CGGC domain-containing protein (Thermodesulfobacteriota): minibinder design notes

The target is a CGGC domain-containing protein from Thermodesulfobacteriota.

Target sequence: MKKAGIIRCLNTEAMCPGTACFKMAKEGKMGFESVGSVEVIGHVTCGGCPGKQILPRAEKMIEKGAEVIVLSSCIVGKHPGGRYYPCPFLPQIKQILETHIRDKAQIIYGTH

Starting minibinder: SLPIMKRIVRVLRFIRRRGMSLEEIIAYLRRKIREEKDPELREDLEQMLRNFAENGLSVEGTFGYFMHKYQYQLSDEEKDEAEEEFEQ

All structures and binding outcomes on this page were computed; none were measured.

The first design changed three binder residues at once: Met67→Val and Gln71→Tyr on helix 4, and Asp76→Asn on helix 5. What this trio does, basically, is cut predicted binding sharply, so the starting design stayed the incumbent. Before the edits, Met67 packed against the target's Tyr85, Gln71 packed there too and hydrogen-bonded to its backbone, and Asp76 only grazed the target's Arg83. Afterwards the model gave no trustworthy placement for any of the three. Val is shorter than Met, and Tyr is bulkier than Gln, which may have upset the fit around Tyr85, but the edits came together and can't be separated.

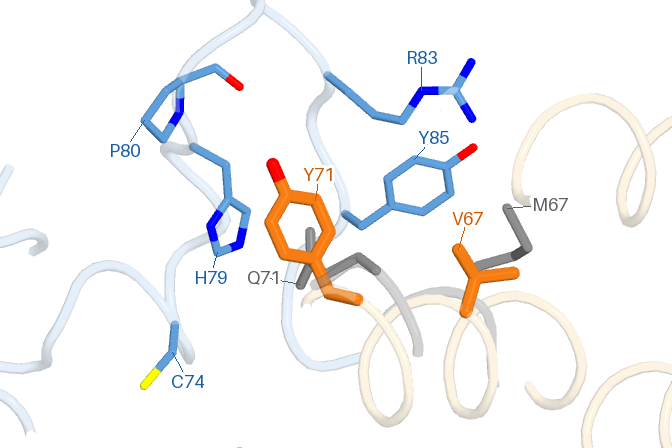
Close-up of Gln71→Tyr and Met67→Val with the target's Cys74, His79, Pro80, Arg83 and Tyr85; the old side chains are gray, the new ones orange and the target's residues blue. Dashes in these pictures mark polar contacts in a single prediction; the description keeps to bonds found in a majority of the models.

The second design carried Leu2→Phe, Ile4→Leu and Lys6→Leu, all on helix 1 of the binder. Entry Leu2→Phe, Ile4→Leu, Lys6→Leu — effect: predicted about neutral for binding. The incumbent was kept. None of these residues had a steady contact with the target before or after, which probably explains the result. Even swapping a charged Lys for a greasy Leu changed little here.

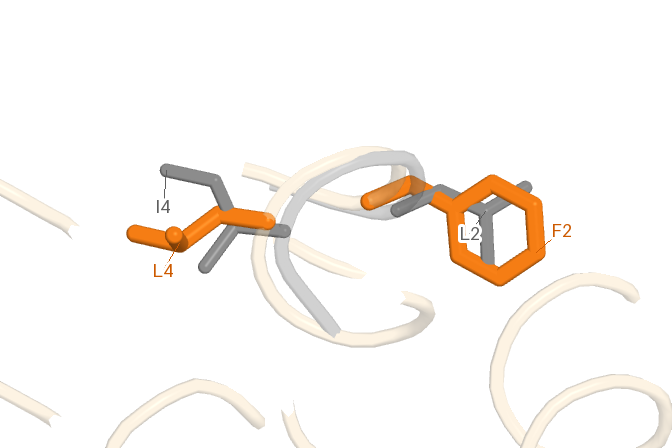
Close-up of Leu2→Phe, Ile4→Leu and Lys6→Leu, with no target residue close enough to be drawn.

The third design changed Glu60→Lys, at a helix 4 position. Predicted affinity for the Glu60→Lys variant stays about the same, and the incumbent did not change. The edit reverses a charge, but neither side chain had a steady contact with the target. The likely reading is that this position lies too far from the target for its charge to matter much.

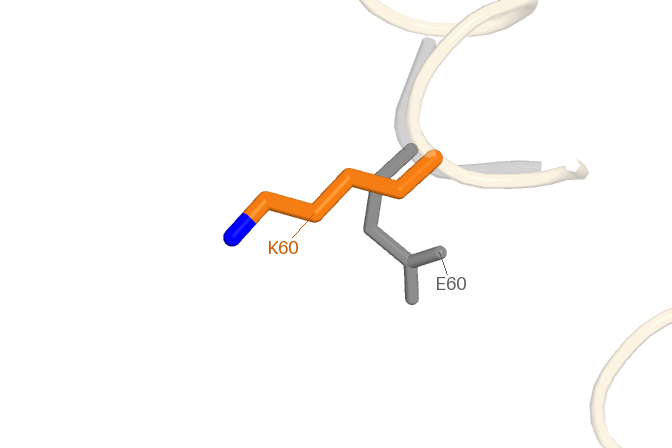
Close-up of Glu60→Lys, with no target residue close enough to be drawn.

The fourth design made a single edit on helix 4, Met67→Phe. Should the binder carry Met67→Phe, its affinity for the target is predicted to fall, so the starting design remained the incumbent. Met67 had packed against the target's Tyr85; with Phe there, the modelled contact could no longer be trusted. Phe might look like a natural partner for a Tyr, but it is bulkier and more rigid than Met, and that may be why it suited this spot less well.

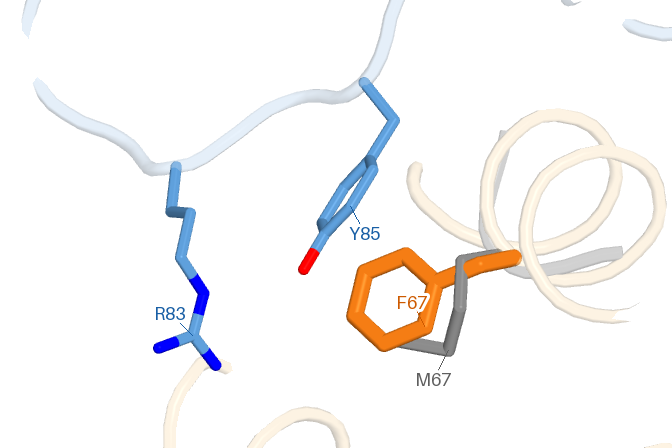
Close-up of Met67→Phe with the target's Arg83 and Tyr85.

The fifth design combined Phe14→Tyr on helix 1, Met48→Gln on helix 3 and Tyr65→His on helix 4. What these edits do together, basically, is improve predicted binding, and this design became the new incumbent. Residues 14 and 48 had no steady target contact before or after. Tyr65 had hydrogen-bonded to the target's Asn11 and packed on its Cys49 and Pro88. His65 gave up that hydrogen bond, kept the packing and added Phe89. The smaller aromatic ring may settle better among these residues, though this design alone can't say which edit helped.

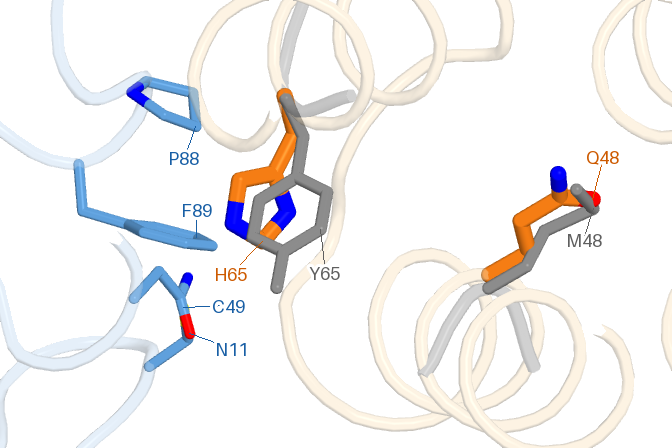
Close-up of Tyr65→His and Met48→Gln with the target's Asn11, Cys49, Pro88 and Phe89.

The sixth design added Leu45→Tyr on helix 3 to the new incumbent. Entry Leu45→Tyr — effect: predicted roughly neutral for binding. It was not carried forward. Neither Leu45 nor Tyr45 had a steady contact with the target. The binder's His68 did pick up packing on the target's Pro88, but that extra contact came with no clear predicted gain.

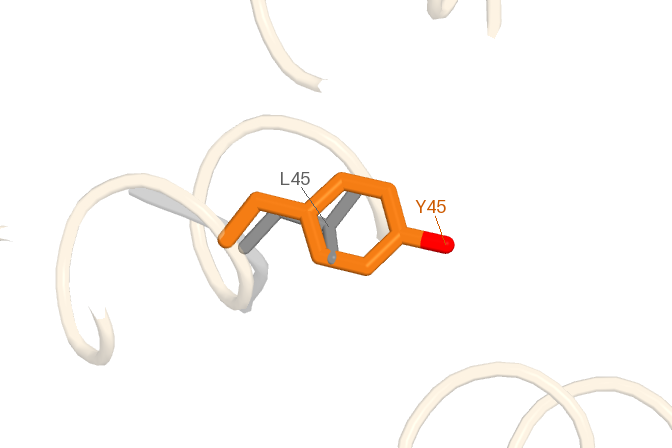
Close-up of Leu45→Tyr, with no target residue close enough to be drawn.

The seventh design replaced three helix 4 residues: Met67→Glu, Tyr72→Thr and Gln73→Thr. Predicted affinity for this triple variant goes down by a large margin, and the incumbent stood. Met67 had packed on the target's Tyr85, and Gln73 on its Met15. Tyr72 had packed on Thr12, Cys74 and His79, with a hydrogen bond to His79. None of the replacements was placed reliably. The edits put a charge where a nonpolar side chain had been and traded two larger side chains for small ones, so lost packing is a reasonable guess. How much each edit cost is unknown.

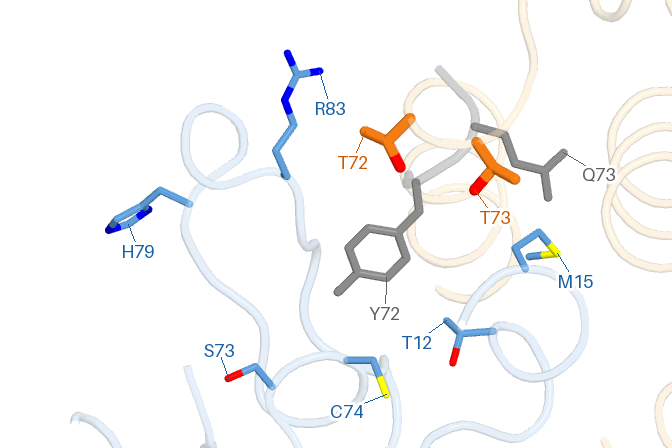
Close-up of Tyr72→Thr and Gln73→Thr with the target's Thr12, Met15, Ser73, Cys74, His79 and Arg83.

The eighth design changed Glu83→Lys on helix 5. Should the binder carry Glu83→Lys, its affinity for the target is predicted to hold about steady; the incumbent was retained. That is surprising from the contacts. Glu83 had formed a salt bridge with the target's Arg83 and a hydrogen bond to its Tyr85, while Lys83 made only slight contact with Tyr85. The binder's Lys79 also lost its packing on Tyr85. The contacts don't explain why so little changed, but this salt bridge seems to contribute less than it appears to.

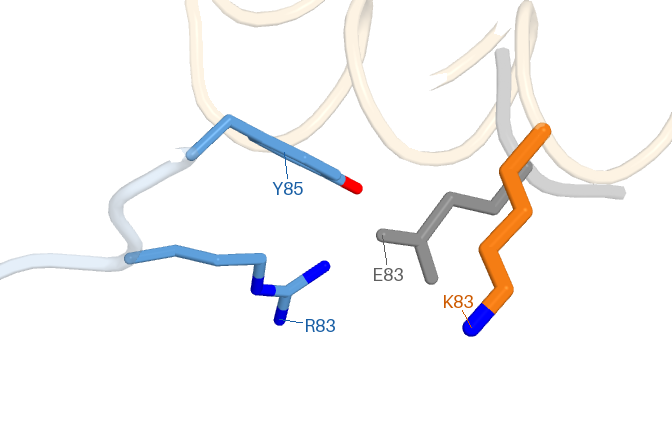
Close-up of Glu83→Lys with the target's Arg83 and Tyr85.

The ninth design made one edit, Gly64→Tyr, on helix 4. What Gly64→Tyr does, basically, is improve predicted binding, and the design carrying it became the incumbent. Gly64, having no side chain, had made only slight contact with the target's Tyr85. Tyr64 packed against it, and the binder's His68 also gained packing on the target's Pro88. The likely reason is simple: an aromatic side chain now covers an aromatic target residue that Gly had left largely uncovered.

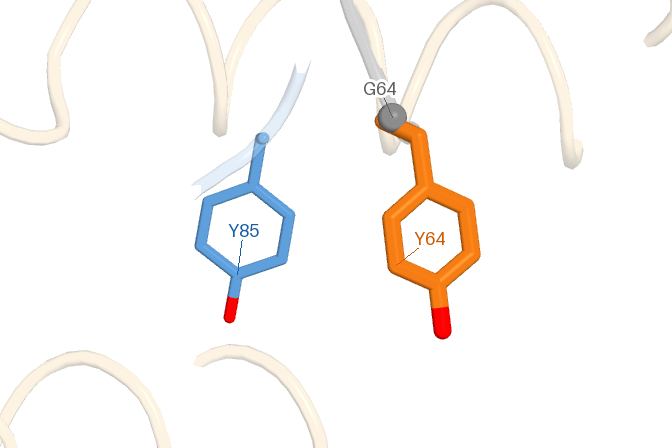
Close-up of Gly64→Tyr with the target's Tyr85.

The tenth design changed Gln71→Arg on helix 4. Entry Gln71→Arg — effect: predicted unfavorable for binding. The incumbent was kept. Gln71 had hydrogen-bonded to the backbone of the target's Tyr85 and packed on that residue. Arg71 still packed on Tyr85 and added Cys74, but its hydrogen bond moved to the backbone of Cys74. Elsewhere, the binder's Glu83 lost its salt bridge with the target's Arg83, and Lys79 lost a hydrogen bond to that residue's backbone. A longer, positively charged side chain probably suits this site less well than neutral Gln.

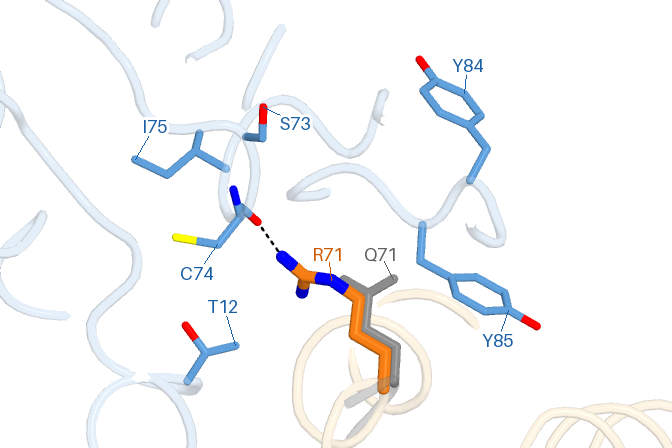
Close-up of Gln71→Arg with the target's Thr12, Ser73, Cys74, Ile75, Tyr84 and Tyr85.

The eleventh design carried Tyr72→His and Gln73→Asn on helix 4, plus Asp76→Glu on helix 5. Predicted affinity for this variant goes down, and the incumbent stayed in place. Tyr72 had packed on the target's Thr12, Cys74 and Tyr84; His72 kept Thr12 and gained Met15, but lost the other two. Asn73 still packed on Met15, as Gln73 had. Glu76 gained a salt bridge and hydrogen bonds with the target's Arg83, where Asp76 had barely reached. Those new polar contacts did not make up the difference. The smaller ring at 72 is one possible cause, but the edits were not tested apart.

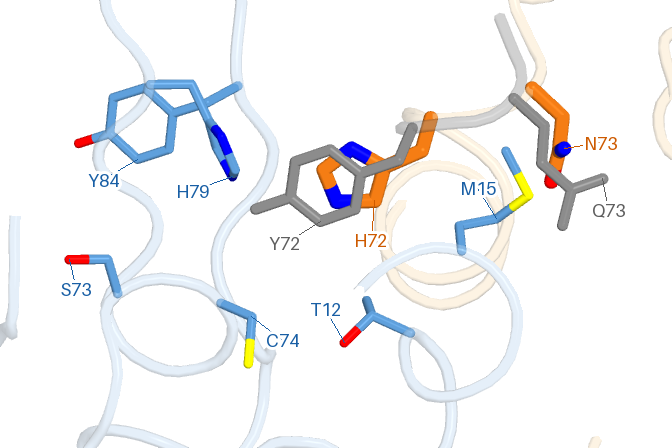
Close-up of Tyr72→His and Gln73→Asn with the target's Thr12, Met15, Ser73, Cys74, His79 and Tyr84.

The twelfth design put Tyr back at position 65 of helix 4, as His65→Tyr. Should the binder carry His65→Tyr, its affinity for the target is predicted to fall steeply, so His65 stayed in the incumbent. Tyr65 kept the packing on the target's Cys49, Pro88 and Phe89 and regained the hydrogen bond to Asn11. The binder's His68, however, lost its packing on Pro88 and traded a hydrogen bond to the backbone of Tyr85 for one to that of Cys74. The contacts at 65 itself don't explain the drop; the larger side chain may have disturbed its neighbor.

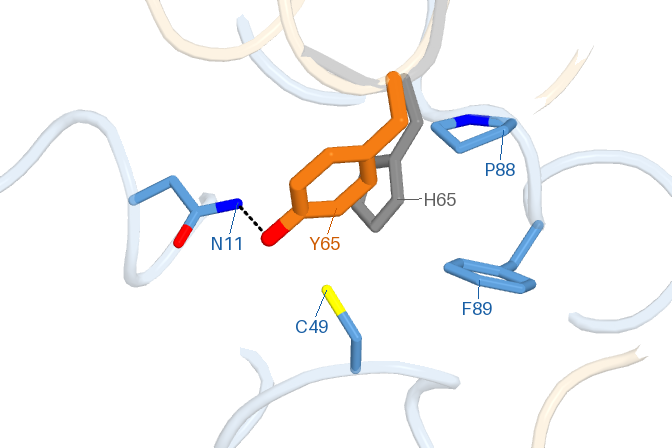
Close-up of His65→Tyr with the target's Asn11, Cys49, Pro88 and Phe89.

The thirteenth design combined Gln71→Gly on helix 4 with Lys79→Asn and Asp80→Phe on helix 5. What this combination does, basically, is reduce predicted binding by a wide margin; the incumbent was unchanged. Gly71 lost the packing on the target's Tyr85 and the hydrogen bond to its backbone. Asn79 kept only packing on Arg83, and Phe80 had no steady contact where Asp80 had formed a salt bridge with Arg83. Losing a side chain at 71 and a negative charge at 80 both plausibly hurt, in unknown proportion.

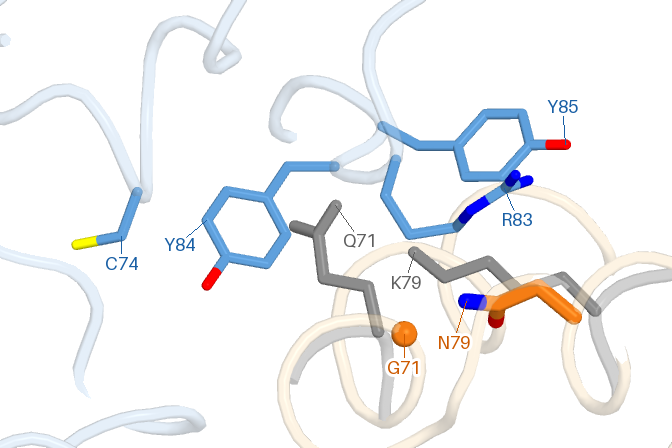
Close-up of Lys79→Asn and Gln71→Gly with the target's Cys74, Arg83, Tyr84 and Tyr85.

The fourteenth design changed Met67→Ile and His68→Arg on helix 4, and Asp80→Glu on helix 5. Entry Met67→Ile, His68→Arg, Asp80→Glu — effect: predicted strongly unfavorable for binding. The incumbent was kept. Ile67 still packed on the target's Tyr85. Arg68 made several backbone hydrogen bonds but lost His68's packing on Cys9 and Pro88. Glu80, though still acidic, lost the salt bridge with the target's Arg83. The longer, charged Arg may fit less well than His, but the blame can't be assigned to one edit.

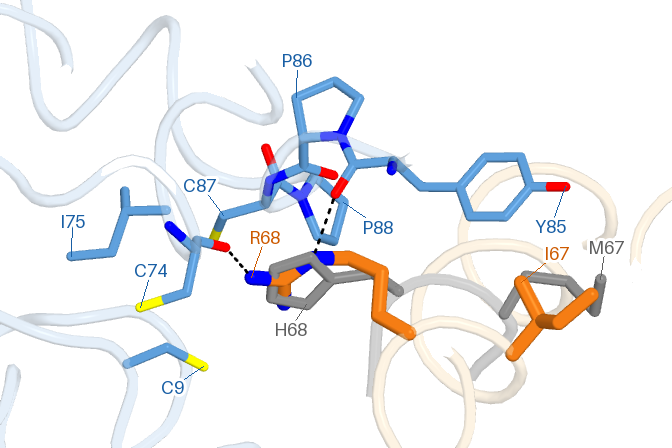
Close-up of His68→Arg and Met67→Ile with the target's Cys9, Cys74, Ile75, Tyr85, Pro86, Cys87 and Pro88.

The fifteenth design changed Gln47→Trp on helix 3. Predicted affinity for the Gln47→Trp variant goes down sharply, leaving the incumbent as it was. Gln47 had only touched the target's Cys49 in passing, whereas Trp47 packed on both Cys49 and Phe89. Those are residues the binder's His65 had been packing on, and His65 lost both. The bulky Trp probably crowded out a better partner.

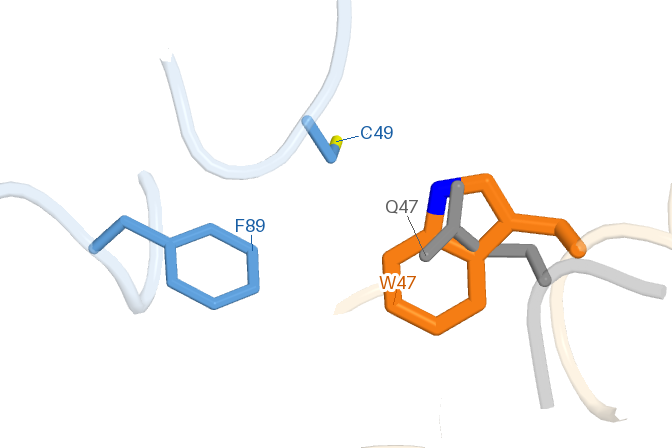
Close-up of Gln47→Trp with the target's Cys49 and Phe89.

The sixteenth design combined Tyr64→Leu and Gln71→Ile on helix 4 with Glu83→Asp on helix 5. Should the binder carry all three, its affinity for the target is predicted to fall heavily; the incumbent held. Leu64 and Ile71 still packed on the target's Tyr85, but Ile71 could not keep Gln71's hydrogen bond to the backbone there. Asp83 kept a hydrogen bond to Tyr85 and lost the salt bridge with Arg83. The binder's Tyr72 and Gln73 also lost their packing on Cys74 and Met15. Replacing polar Gln with greasy Ile is a plausible contributor, not an isolated one.

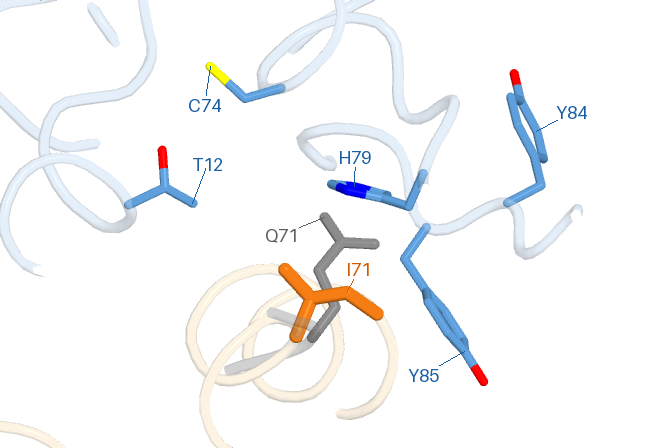
Close-up of Gln71→Ile with the target's Thr12, Cys74, His79, Tyr84 and Tyr85.

The seventeenth design returned to helix 3 with Gln47→Met. What Gln47→Met does, basically, is leave predicted binding about as it was, and the edit was not carried forward. Gln47 had lightly touched the target's Cys49; Met47 lightly touched Asn11 instead. The binder's Glu83 lost its salt bridge with the target's Arg83, again without a clear penalty. Unlike Trp, Met probably stayed out of the way of its neighbors.

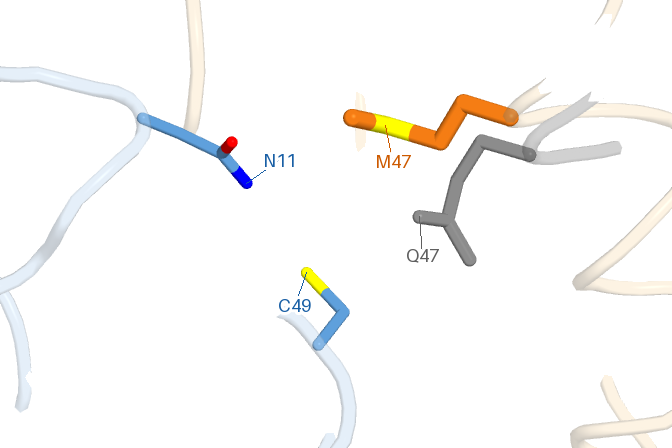
Close-up of Gln47→Met with the target's Asn11 and Cys49.

The best design overall was therefore the ninth: the starting minibinder with Phe14→Tyr, Met48→Gln, Gly64→Tyr and Tyr65→His. It was predicted to bind far better than the start, through a confidently modelled interface.

Best design: SLPIMKRIVRVLRYIRRRGMSLEEIIAYLRRKIREEKDPELREDLEQQLRNFAENGLSVEGTFYHFMHKYQYQLSDEEKDEAEEEFEQ

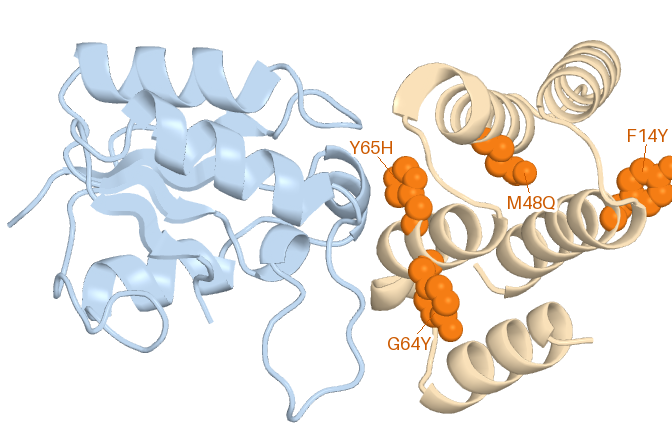
The whole final complex, with the target in pale blue, the binder in pale orange and the side chains that differ from the start as orange spheres.

The predictions favor a binder that presents helix 4 to the target's Tyr85 and the loop around it. Position 64 does well with an aromatic side chain: Tyr beat Gly in a clean comparison. Position 65 favors His over Tyr, even though Tyr can add a hydrogen bond to Asn11. Position 67 favors Met; Phe was worse by itself, and Val, Glu and Ile appeared only in losing combinations. Position 71 favors Gln, which is neutral and can reach the backbone of Tyr85; Arg was worse alone, while Tyr, Gly and Ile fell in mixed sets.

Support is weaker for keeping His68, Tyr72 and Gln73, since their replacements were never tested singly. The same goes for Asp80, whose negative charge pairs with the target's Arg83. More contact with Arg83 is not a reliable goal in itself: the salt bridge from Glu83 could be lost at little predicted cost, and new ones from Glu76 did not rescue their design.

Near the target's Cys49 and Phe89, the predictions advise against a bulky side chain at position 47 that displaces His65. Edits at positions 2, 4, 6, 45 and 60, away from the target, changed little. The broader lesson is to judge an edit by what it does to its neighbors as well as by the contacts it adds.